Scientist: A helix glutamate cradled by binder loops marks this site on the target, a heavy-metal-associated domain-containing protein from Eubacteriales. The binder is a nanobody.

The target sequence is: MKKKITITGMNCGHCVARVKGIFEENNKVNNVEVMLEGSYVLLDSTLSDEEIVKILGEDYPVVSIEELLA

The starting nanobody is: QVQLVESGGGLVQAGGSLRLSCAASGRTSSLSAMAWFRQAPGKEREFVAAVTNKGRTYYADSVKGRFTISRDNAKNTVFLQMNSLKPEDTAVYYCAADELVHARFREEDFDYWGQGTQVTVSS

The predicted pose of the binder on its target:
């Protein structure tokens, strides 16, 4: 499933690499793209919304999660 | 469920080495990270080291350069090689595992825990 996850706390270029790396370390993630402009993640995974929120934790609070149609 | 069993603890002189092992059994295919925490008497449990299924390693500043975490993919076993041991490394060492890799390695984020193995470093 592909999702667009809008977050806060991603305030610098280094944060893009950290967020991408965190998701890439998870077994359920197939693909991840992180966009500093607009502060969102495009995620192809089998993660639930609850799991996505837990992964990001307090550092990157989730504003919204949208399921993207094929 | 996942069960974790630690071994390898013991008494060692300062400057010495020990190797801890943690064997995981049960539904281990769901695990994304395994870690070591430790707790000295009267202190809170603290993160020591972690390794992910993709092979990335993480260390607390207090152990960097002295401890090495590794894993045996075939056996779902994680090791902690502890070199140059100091009396302040004395603690119960706990193996922990998690189905997710989080932004931080916090005690409350790990779902599975071993019973602990005592490491005592004498001066």
């Amino acid at each position: 499933m592909k999702k667009k996850i809008t977050i806060t706390g991603m305030n610098c270029g280094h944060c893009v690499a950290r967020v991408k790396g965190i998701f890439e370390e998870n077994n359920k993630v197939n693909n991840v793209e992180v966009m500093l402009e607009g502060s969102y993640v495009l995620l192809d995974s089998t993660l639930s919304d609850e799991e996505i929120v837990k992964i990001l934790g307090e550092d990157y609070p989730v504003v919204s999660i949208e399921e993207l149609l094929a | 469920q996942v069960q974790l069993v630690e071994s390898g603890g013991g008494l060692v002189q300062a400057g010495g080495s020990l190797r801890l092992s943690c064997a995981a059994s049960g539904r281990t295919s769901s695990l994304s990270a395994m870690a070591w925490f430790r707790q000295a008497p009267g202190k809170e449990r603290e993160f020591v080291a972690a390794v992910t299924n993709k092979g990335r390693t993480y260390y607390a500043d207090s152990v960097k350069g002295r401890f090495t975490i590794s894993r045996d993919n075939a056996k779902n076993t994680v090791f902690l090689q502890m070199n140059s041991l100091k009396p302040e490394d004395t603690a119960v060492y706990y193996c922990a595992a998690d189905e997710l890799v989080h932004a931080r390695f916090r005690e409350e984020d790990f779902d599975y825990w071993g019973q602990g193995t005592q490491v005592t470093v004498s001066s």

Numbering each chain sequentially, without an antibody scheme, how do they meet?

Colleague: That glutamate is target E25, met by CDR2 and CDR3. CDR1 hydrogen-bonds to target N27, while CDR3 also reaches target I55 and the acidic E58 and D59. All structures and effects on binding here come from computation, not experiment.

Scientist: Which way does affinity move with S32T+L100V?

Colleague: Sharply downward, in the prediction. Binder S32 hydrogen-bonds to target N27, and binder L100 rests against target E51 and I55. Threonine may crowd the first contact and valine fall short of the second, but the variant has no reliable placement to confirm either.

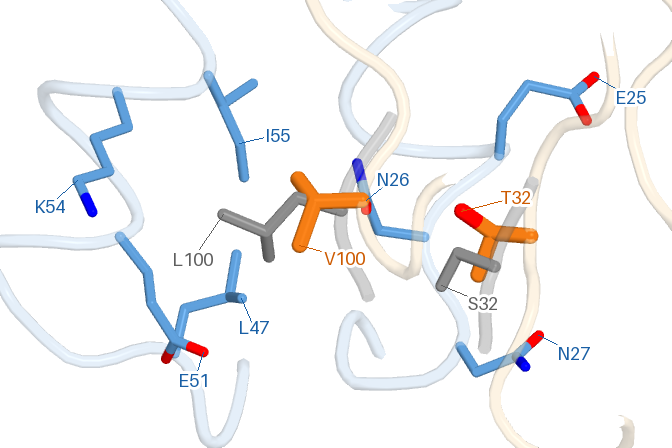
S32T+L100V near target N27, E51 and I55, with old side chains gray, new ones orange and target residues blue. Dashes in these pictures mark polar contacts in a single prediction; the description keeps to bonds found in a majority of the models.

Scientist: How would V101L+R104K change engagement with the target?

Colleague: It greatly weakens predicted engagement. Binder V101 fits against target E25 and N26, and binder R104 forms a salt bridge with target D59. Both swaps keep their chemical class, so shape and reach may matter, though the new contacts are uncertain.

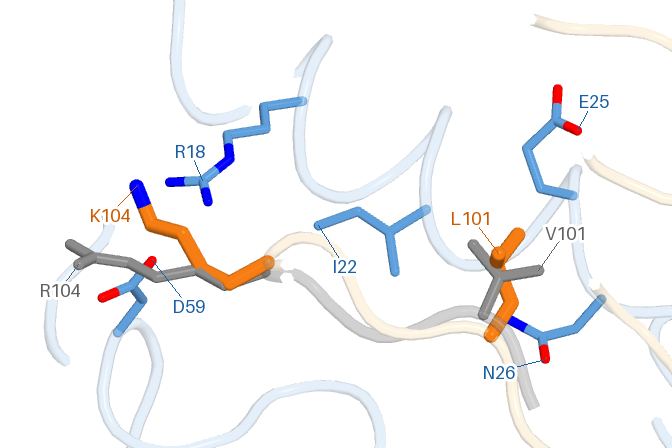
V101L+R104K, laid onto the earlier design's pose, near target E25, N26 and D59.

Scientist: Is binding lost, kept or gained with L100Y+A103S?

Colleague: Much of it is predicted to be lost. Binder A103 uses its backbone to hydrogen-bond with target R18 and I55, close to where binder L100 sits. Larger, more polar side chains may disturb that close approach, but no dependable complex emerges.

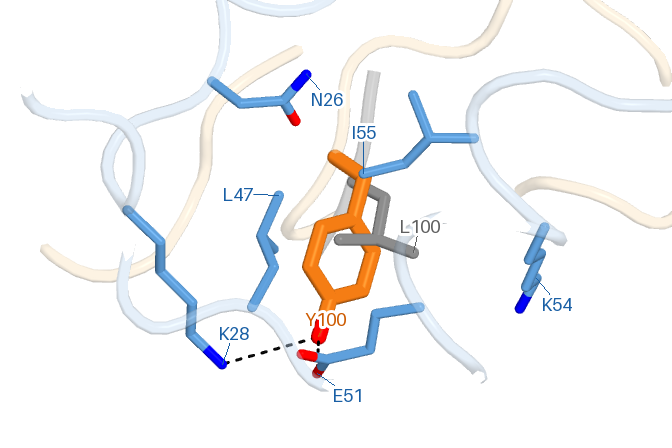
L100Y near target L47, E51, K54 and I55.

Scientist: Where does H102S+D109N land relative to the best design so far, still the starting one?

Colleague: Above it in predicted binding, so both swaps carry forward. Binder H102 lies against target K54 and bonds to its backbone, whereas serine settles against target I55. Binder N109 gains a backbone hydrogen bond to target K54, where aspartate has no lasting contact. That lysine also gains a salt bridge with binder D98 and packing with binder L100, while binder V101 loses packing with target N26. The rearrangement around the lysine may explain the gain, but neither swap can be credited alone.

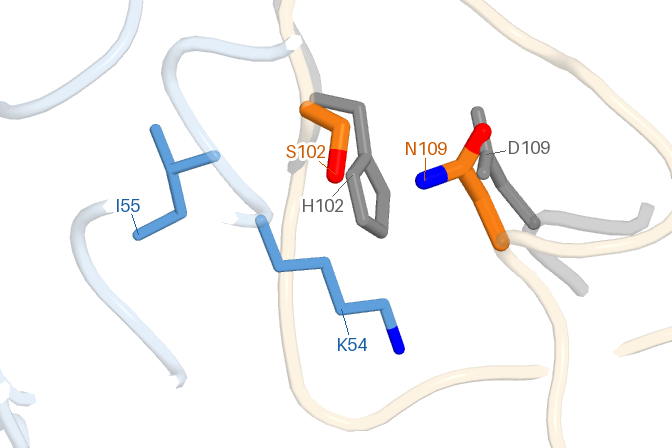
H102S+D109N near target K54 and I55.

Scientist: Is S32T+K54R likely to strengthen or weaken binding?

Colleague: It is expected to weaken it greatly. The binder's own K54 bonds to the backbone of target E24 and leans on target E25. Arginine's broader tip may fit poorly, though the new arrangement is unresolved. S32T now appears in two poor variants, which makes it suspect without isolating it.

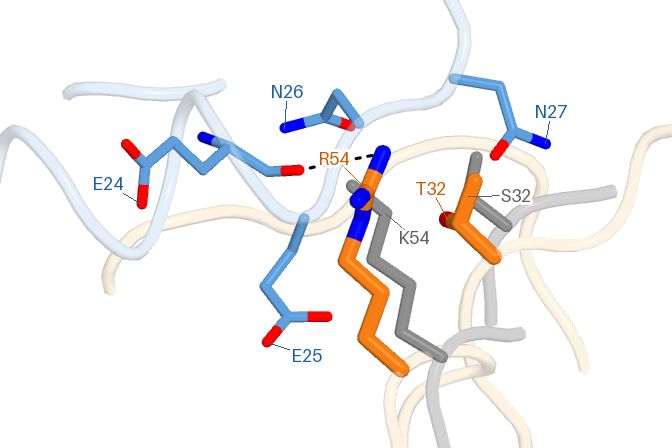
Binder S32T+K54R near target E24, E25 and N27.

Scientist: Tell me whether R56H+A103Q affects binding.

Colleague: It seems to: modelled binding weakens, with no trustworthy placement. Binder R56 forms a salt bridge with target E25 that a shorter, mostly neutral histidine would struggle to keep. Glutamine may also be too large where binder A103 approaches the target backbone.

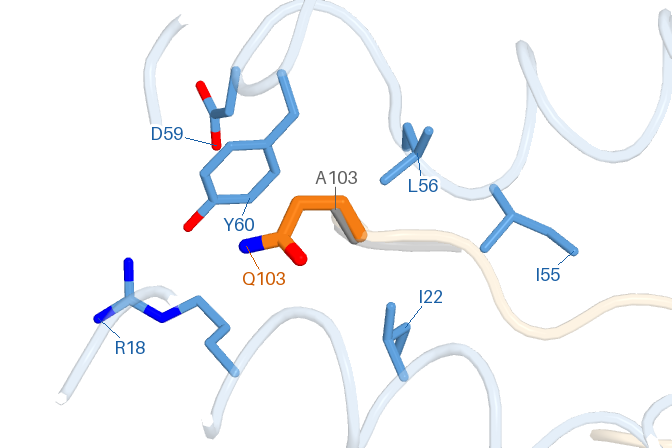
A103Q near target R18, I55 and Y60.

Scientist: Which direction does affinity take with N53R+V101A?

Colleague: Steeply downward, as computed. Binder N53 hydrogen-bonds to target N27, and binder V101 covers part of target E25. Arginine could overshoot the short polar contact, and alanine offers less surface, but their positions cannot be established.

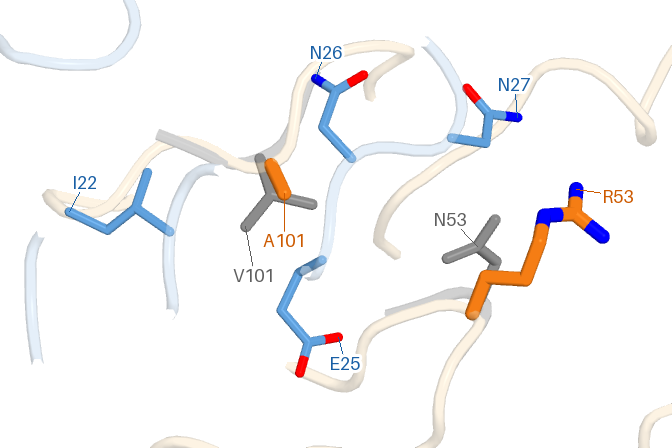
N53R+V101A near target E25, N26 and N27.

Scientist: What would V101G+R104D do to engagement?

Colleague: Weaken it severely, the prediction says, leaving the geometry unsettled. Glycine removes the valine side chain and may loosen a backbone that bonds to target N26. Aspartate at binder 104 would face target D59 with a like charge, replacing a salt bridge with likely repulsion.

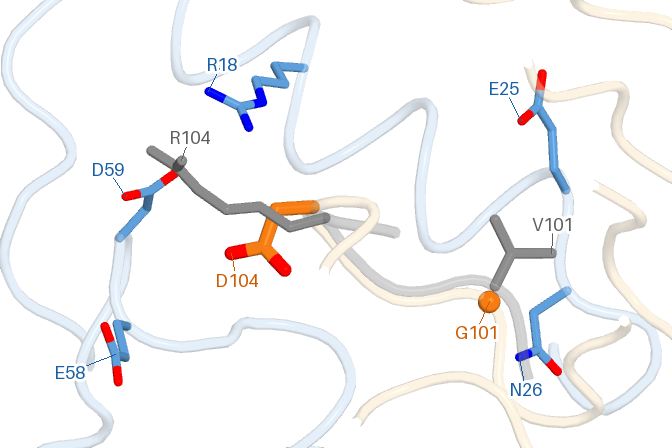
V101G+R104D near target E25, N26 and D59.

Scientist: Does S32R+S102G lose, keep or gain binding?

Colleague: Predicted binding declines steeply. A long arginine replaces the small serine bonded to target N27, and glycine removes the side chain beside target I55. Either could be responsible, and there is no credible bound structure to separate them.

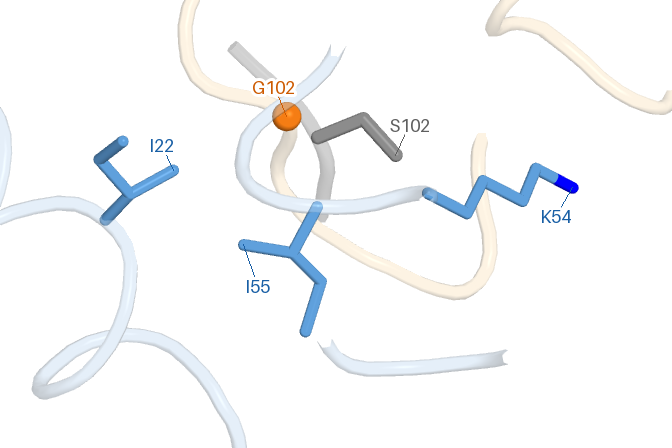
S102G near target I22, K54 and I55.

Scientist: Where does S29A+L31A stand against the best design so far?

Colleague: Far below it in the prediction, with its placement in doubt. Binder S29 only grazes target N27, and binder L31 bonds to that residue through its backbone, which alanine retains. The contacts don't explain this; perhaps these side chains support the shape of CDR1.

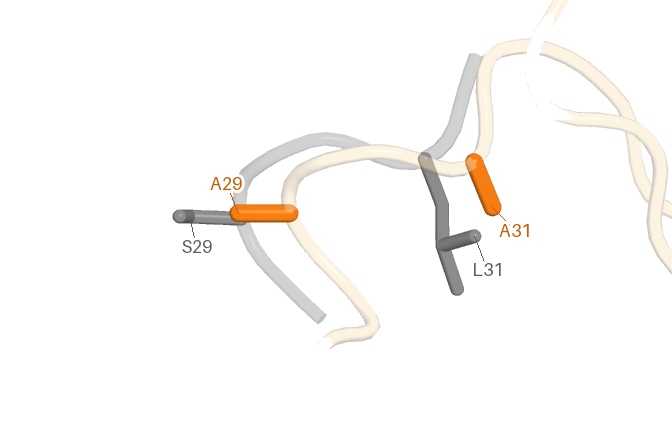
S29A+L31A, with no target residue close enough to be drawn.

Scientist: Is Y58F+R104L likely to help or hurt binding?

Colleague: It is predicted to hurt considerably. Binder Y58 merely brushes target E25, whereas binder R104 pairs with target D59. Leucine would remove a like charge near target R18, but also that salt bridge. This seems a poor trade, although the new contacts are unknown.

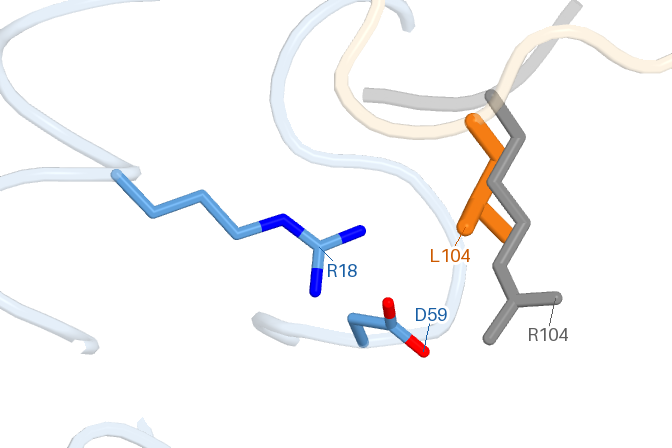
R104L near target R18 and D59.

Scientist: Tell me whether A33I+Y58F makes a difference to binding.

Colleague: It seems to: computed binding improves greatly, and both swaps are kept. Neither alanine nor isoleucine at binder 33 holds a steady target contact, and F58 loses the tyrosine's faint touch on target E25. The salt bridge from binder R56 to target E25 also goes, as does the bond from binder N109 to target K54. So the contacts don't account for the gain. Better packing within the nanobody is one possibility.

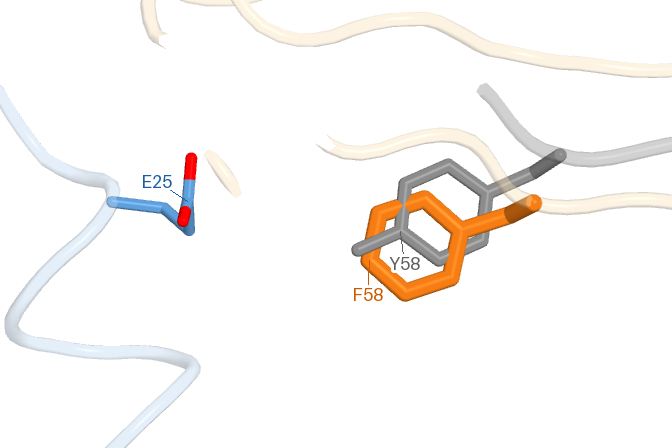
Y58F near target E25.

Scientist: Which way does N53R+N109D move affinity?

Colleague: Downward, by prediction. Binder N53 hydrogen-bonds to target N27, while arginine only skims it. Binder 109 makes marginal contact with target K54 as either residue, so restoring its charge brings no salt bridge. The lost hydrogen bond looks the likelier cause.

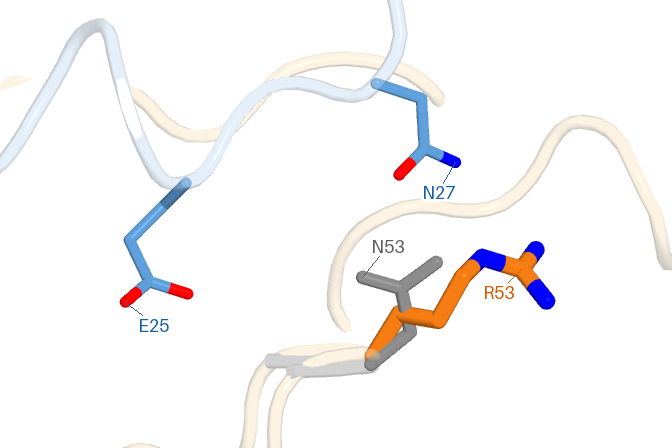
N53R near target E25 and N27.

Scientist: How would L100G+A103G alter engagement?

Colleague: Modelled engagement becomes far weaker, with no clear docking. In the best design so far, binder L100 nestles against target E51, K54 and I55, and binder A103 against target Y60. Glycines remove both nonpolar side chains and probably make CDR3 more flexible.

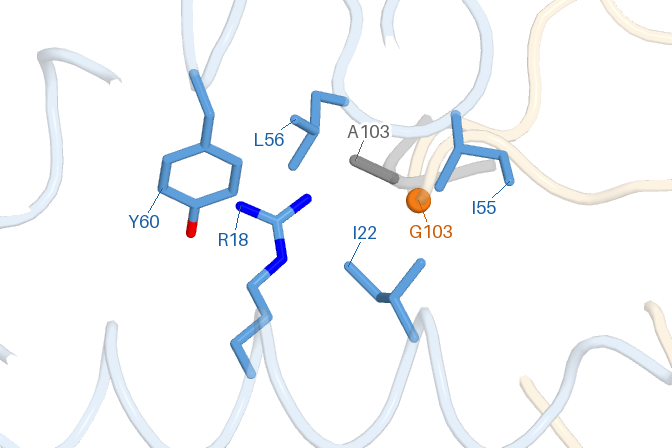
A103G, laid onto the earlier design's pose, near target R18, I55 and Y60.

Scientist: Is binding lost, preserved or gained with L100F+D111E?

Colleague: It falls a long way in the prediction. Binder F100 still meets target E51 and I55 and adds target L47, but no longer presses against target K54. Binder D111 has a salt bridge to that lysine, which the longer glutamate loses. A new bridge from binder E99 to target K28 apparently doesn't compensate, suggesting that the hold on target K54 matters.

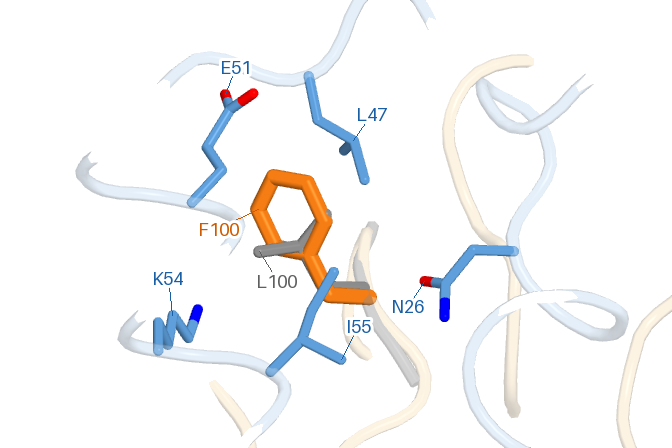
L100F near target L47, E51, K54 and I55.

Scientist: Where does S32K+T52I land against the best design so far?

Colleague: Far below, as modelled. Binder T52 hydrogen-bonds to target E25, and isoleucine lacks the hydroxyl for that job. Lysine may be too long to replace binder S32 beside target N27. Neither new side chain can be placed reliably.

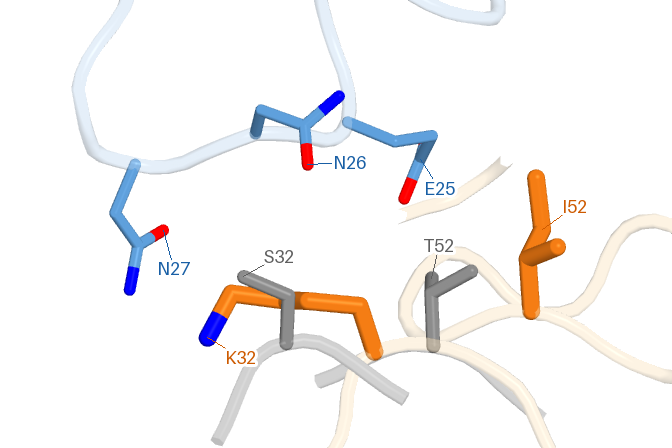
S32K+T52I near target E25, N26 and N27.

Scientist: Is S30N+S102P likely to tighten or loosen binding?

Colleague: The prediction is looser binding. Binder 30 loses its slight touch on target N27, and proline only grazes target I22 and I55, where serine sits firmly against the latter. Binder V101 and R104 gain packing with target I22 and R18 respectively, and binder R106 shifts its salt bridge from target E58 to D59. Proline may be reshaping the loop at a net cost.

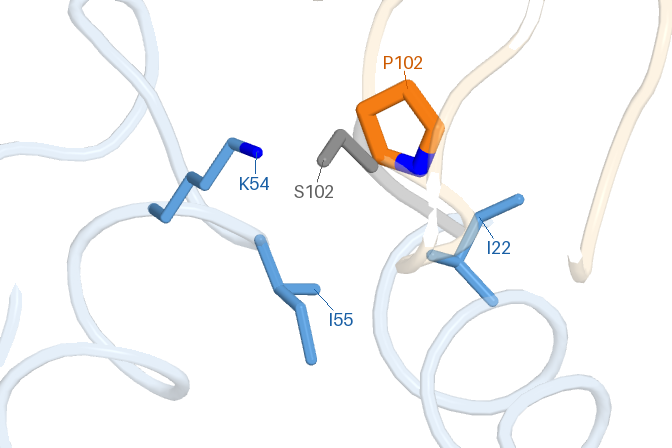
S102P near target I22, K54 and I55.

Scientist: Tell me whether S102G+A103S affects binding.

Colleague: Apparently so: predicted binding weakens. Binder S103 keeps the backbone bonds and adds hydrogen bonds to target D59 and the target L56 backbone, but its packing moves from target Y60 to D59. Glycine at binder 102 hardly reaches target I55. The added polar bonds may not repay the lost nonpolar contact.

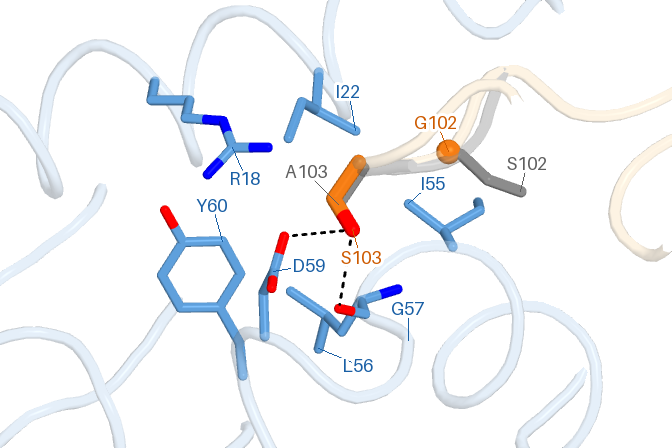
S102G+A103S near target I55, L56, D59 and Y60.

Scientist: Which direction does affinity move with S30M+S102K?

Colleague: Upward, as predicted, and both swaps are retained. Binder 30 only brushes target N27 before and after. Binder K102 keeps the contact with target I55 and also lies along target K54. Its long hydrocarbon stem may supply useful packing despite the like charges, though methionine's share can't be separated.

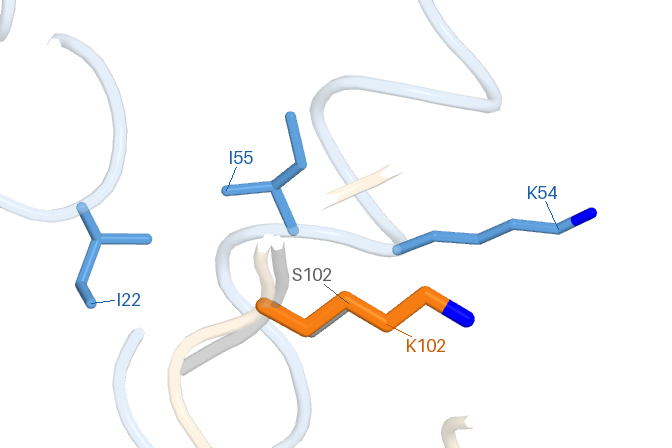
S102K near target I22, K54 and I55.

Scientist: Which design is best overall?

Colleague: That one, with S30M+A33I+Y58F+H102K+D109N relative to the start. Its predicted binding is far better, and its interface is modelled with confidence.

Its sequence is: QVQLVESGGGLVQAGGSLRLSCAASGRTSMLSIMAWFRQAPGKEREFVAAVTNKGRTFYADSVKGRFTISRDNAKNTVFLQMNSLKPEDTAVYYCAADELVKARFREENFDYWGQGTQVTVSS

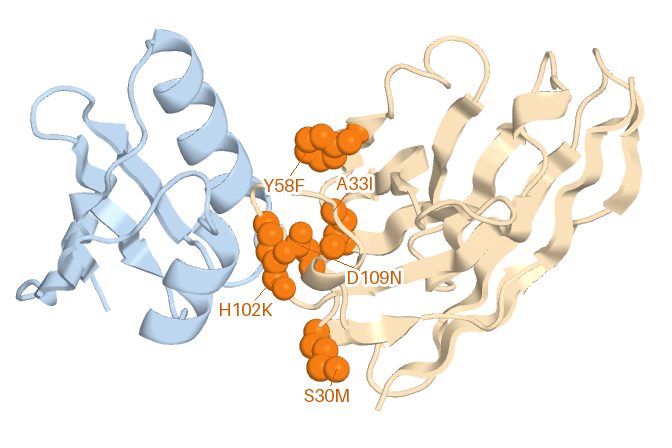
The whole final complex, with the target pale blue, the binder pale orange and side chains that differ from the start as orange spheres.

Scientist: What does this target want from a binder?

Colleague: Around target E25 and N27, the predictions favor short hydrogen-bonding side chains: binder S32, T52 and N53. They are supported by the backbone of binder L31 and by binder K54 and R56 lying against the glutamate.

In CDR3 they favor closely sized nonpolar residues: leucine at 100 against target E51, K54 and I55, valine at 101 against target E25 and N26, and alanine at 103 beside target Y60, with its backbone bonded to target R18 and I55. Binder 102 seems best served by a side chain that reaches target I55, as lysine does, and binder 104 by arginine paired with target D59. Binder I33 and F58 are favored together, for reasons the contacts don't reveal.

The swaps come in pairs, so each single-position lesson is an inference. With that caution, the predictions argue against enlarging binder 32, 53 or 103, resizing 100 or 101, replacing the arginine at 104, or putting glycine or proline into the contacting stretch of CDR3.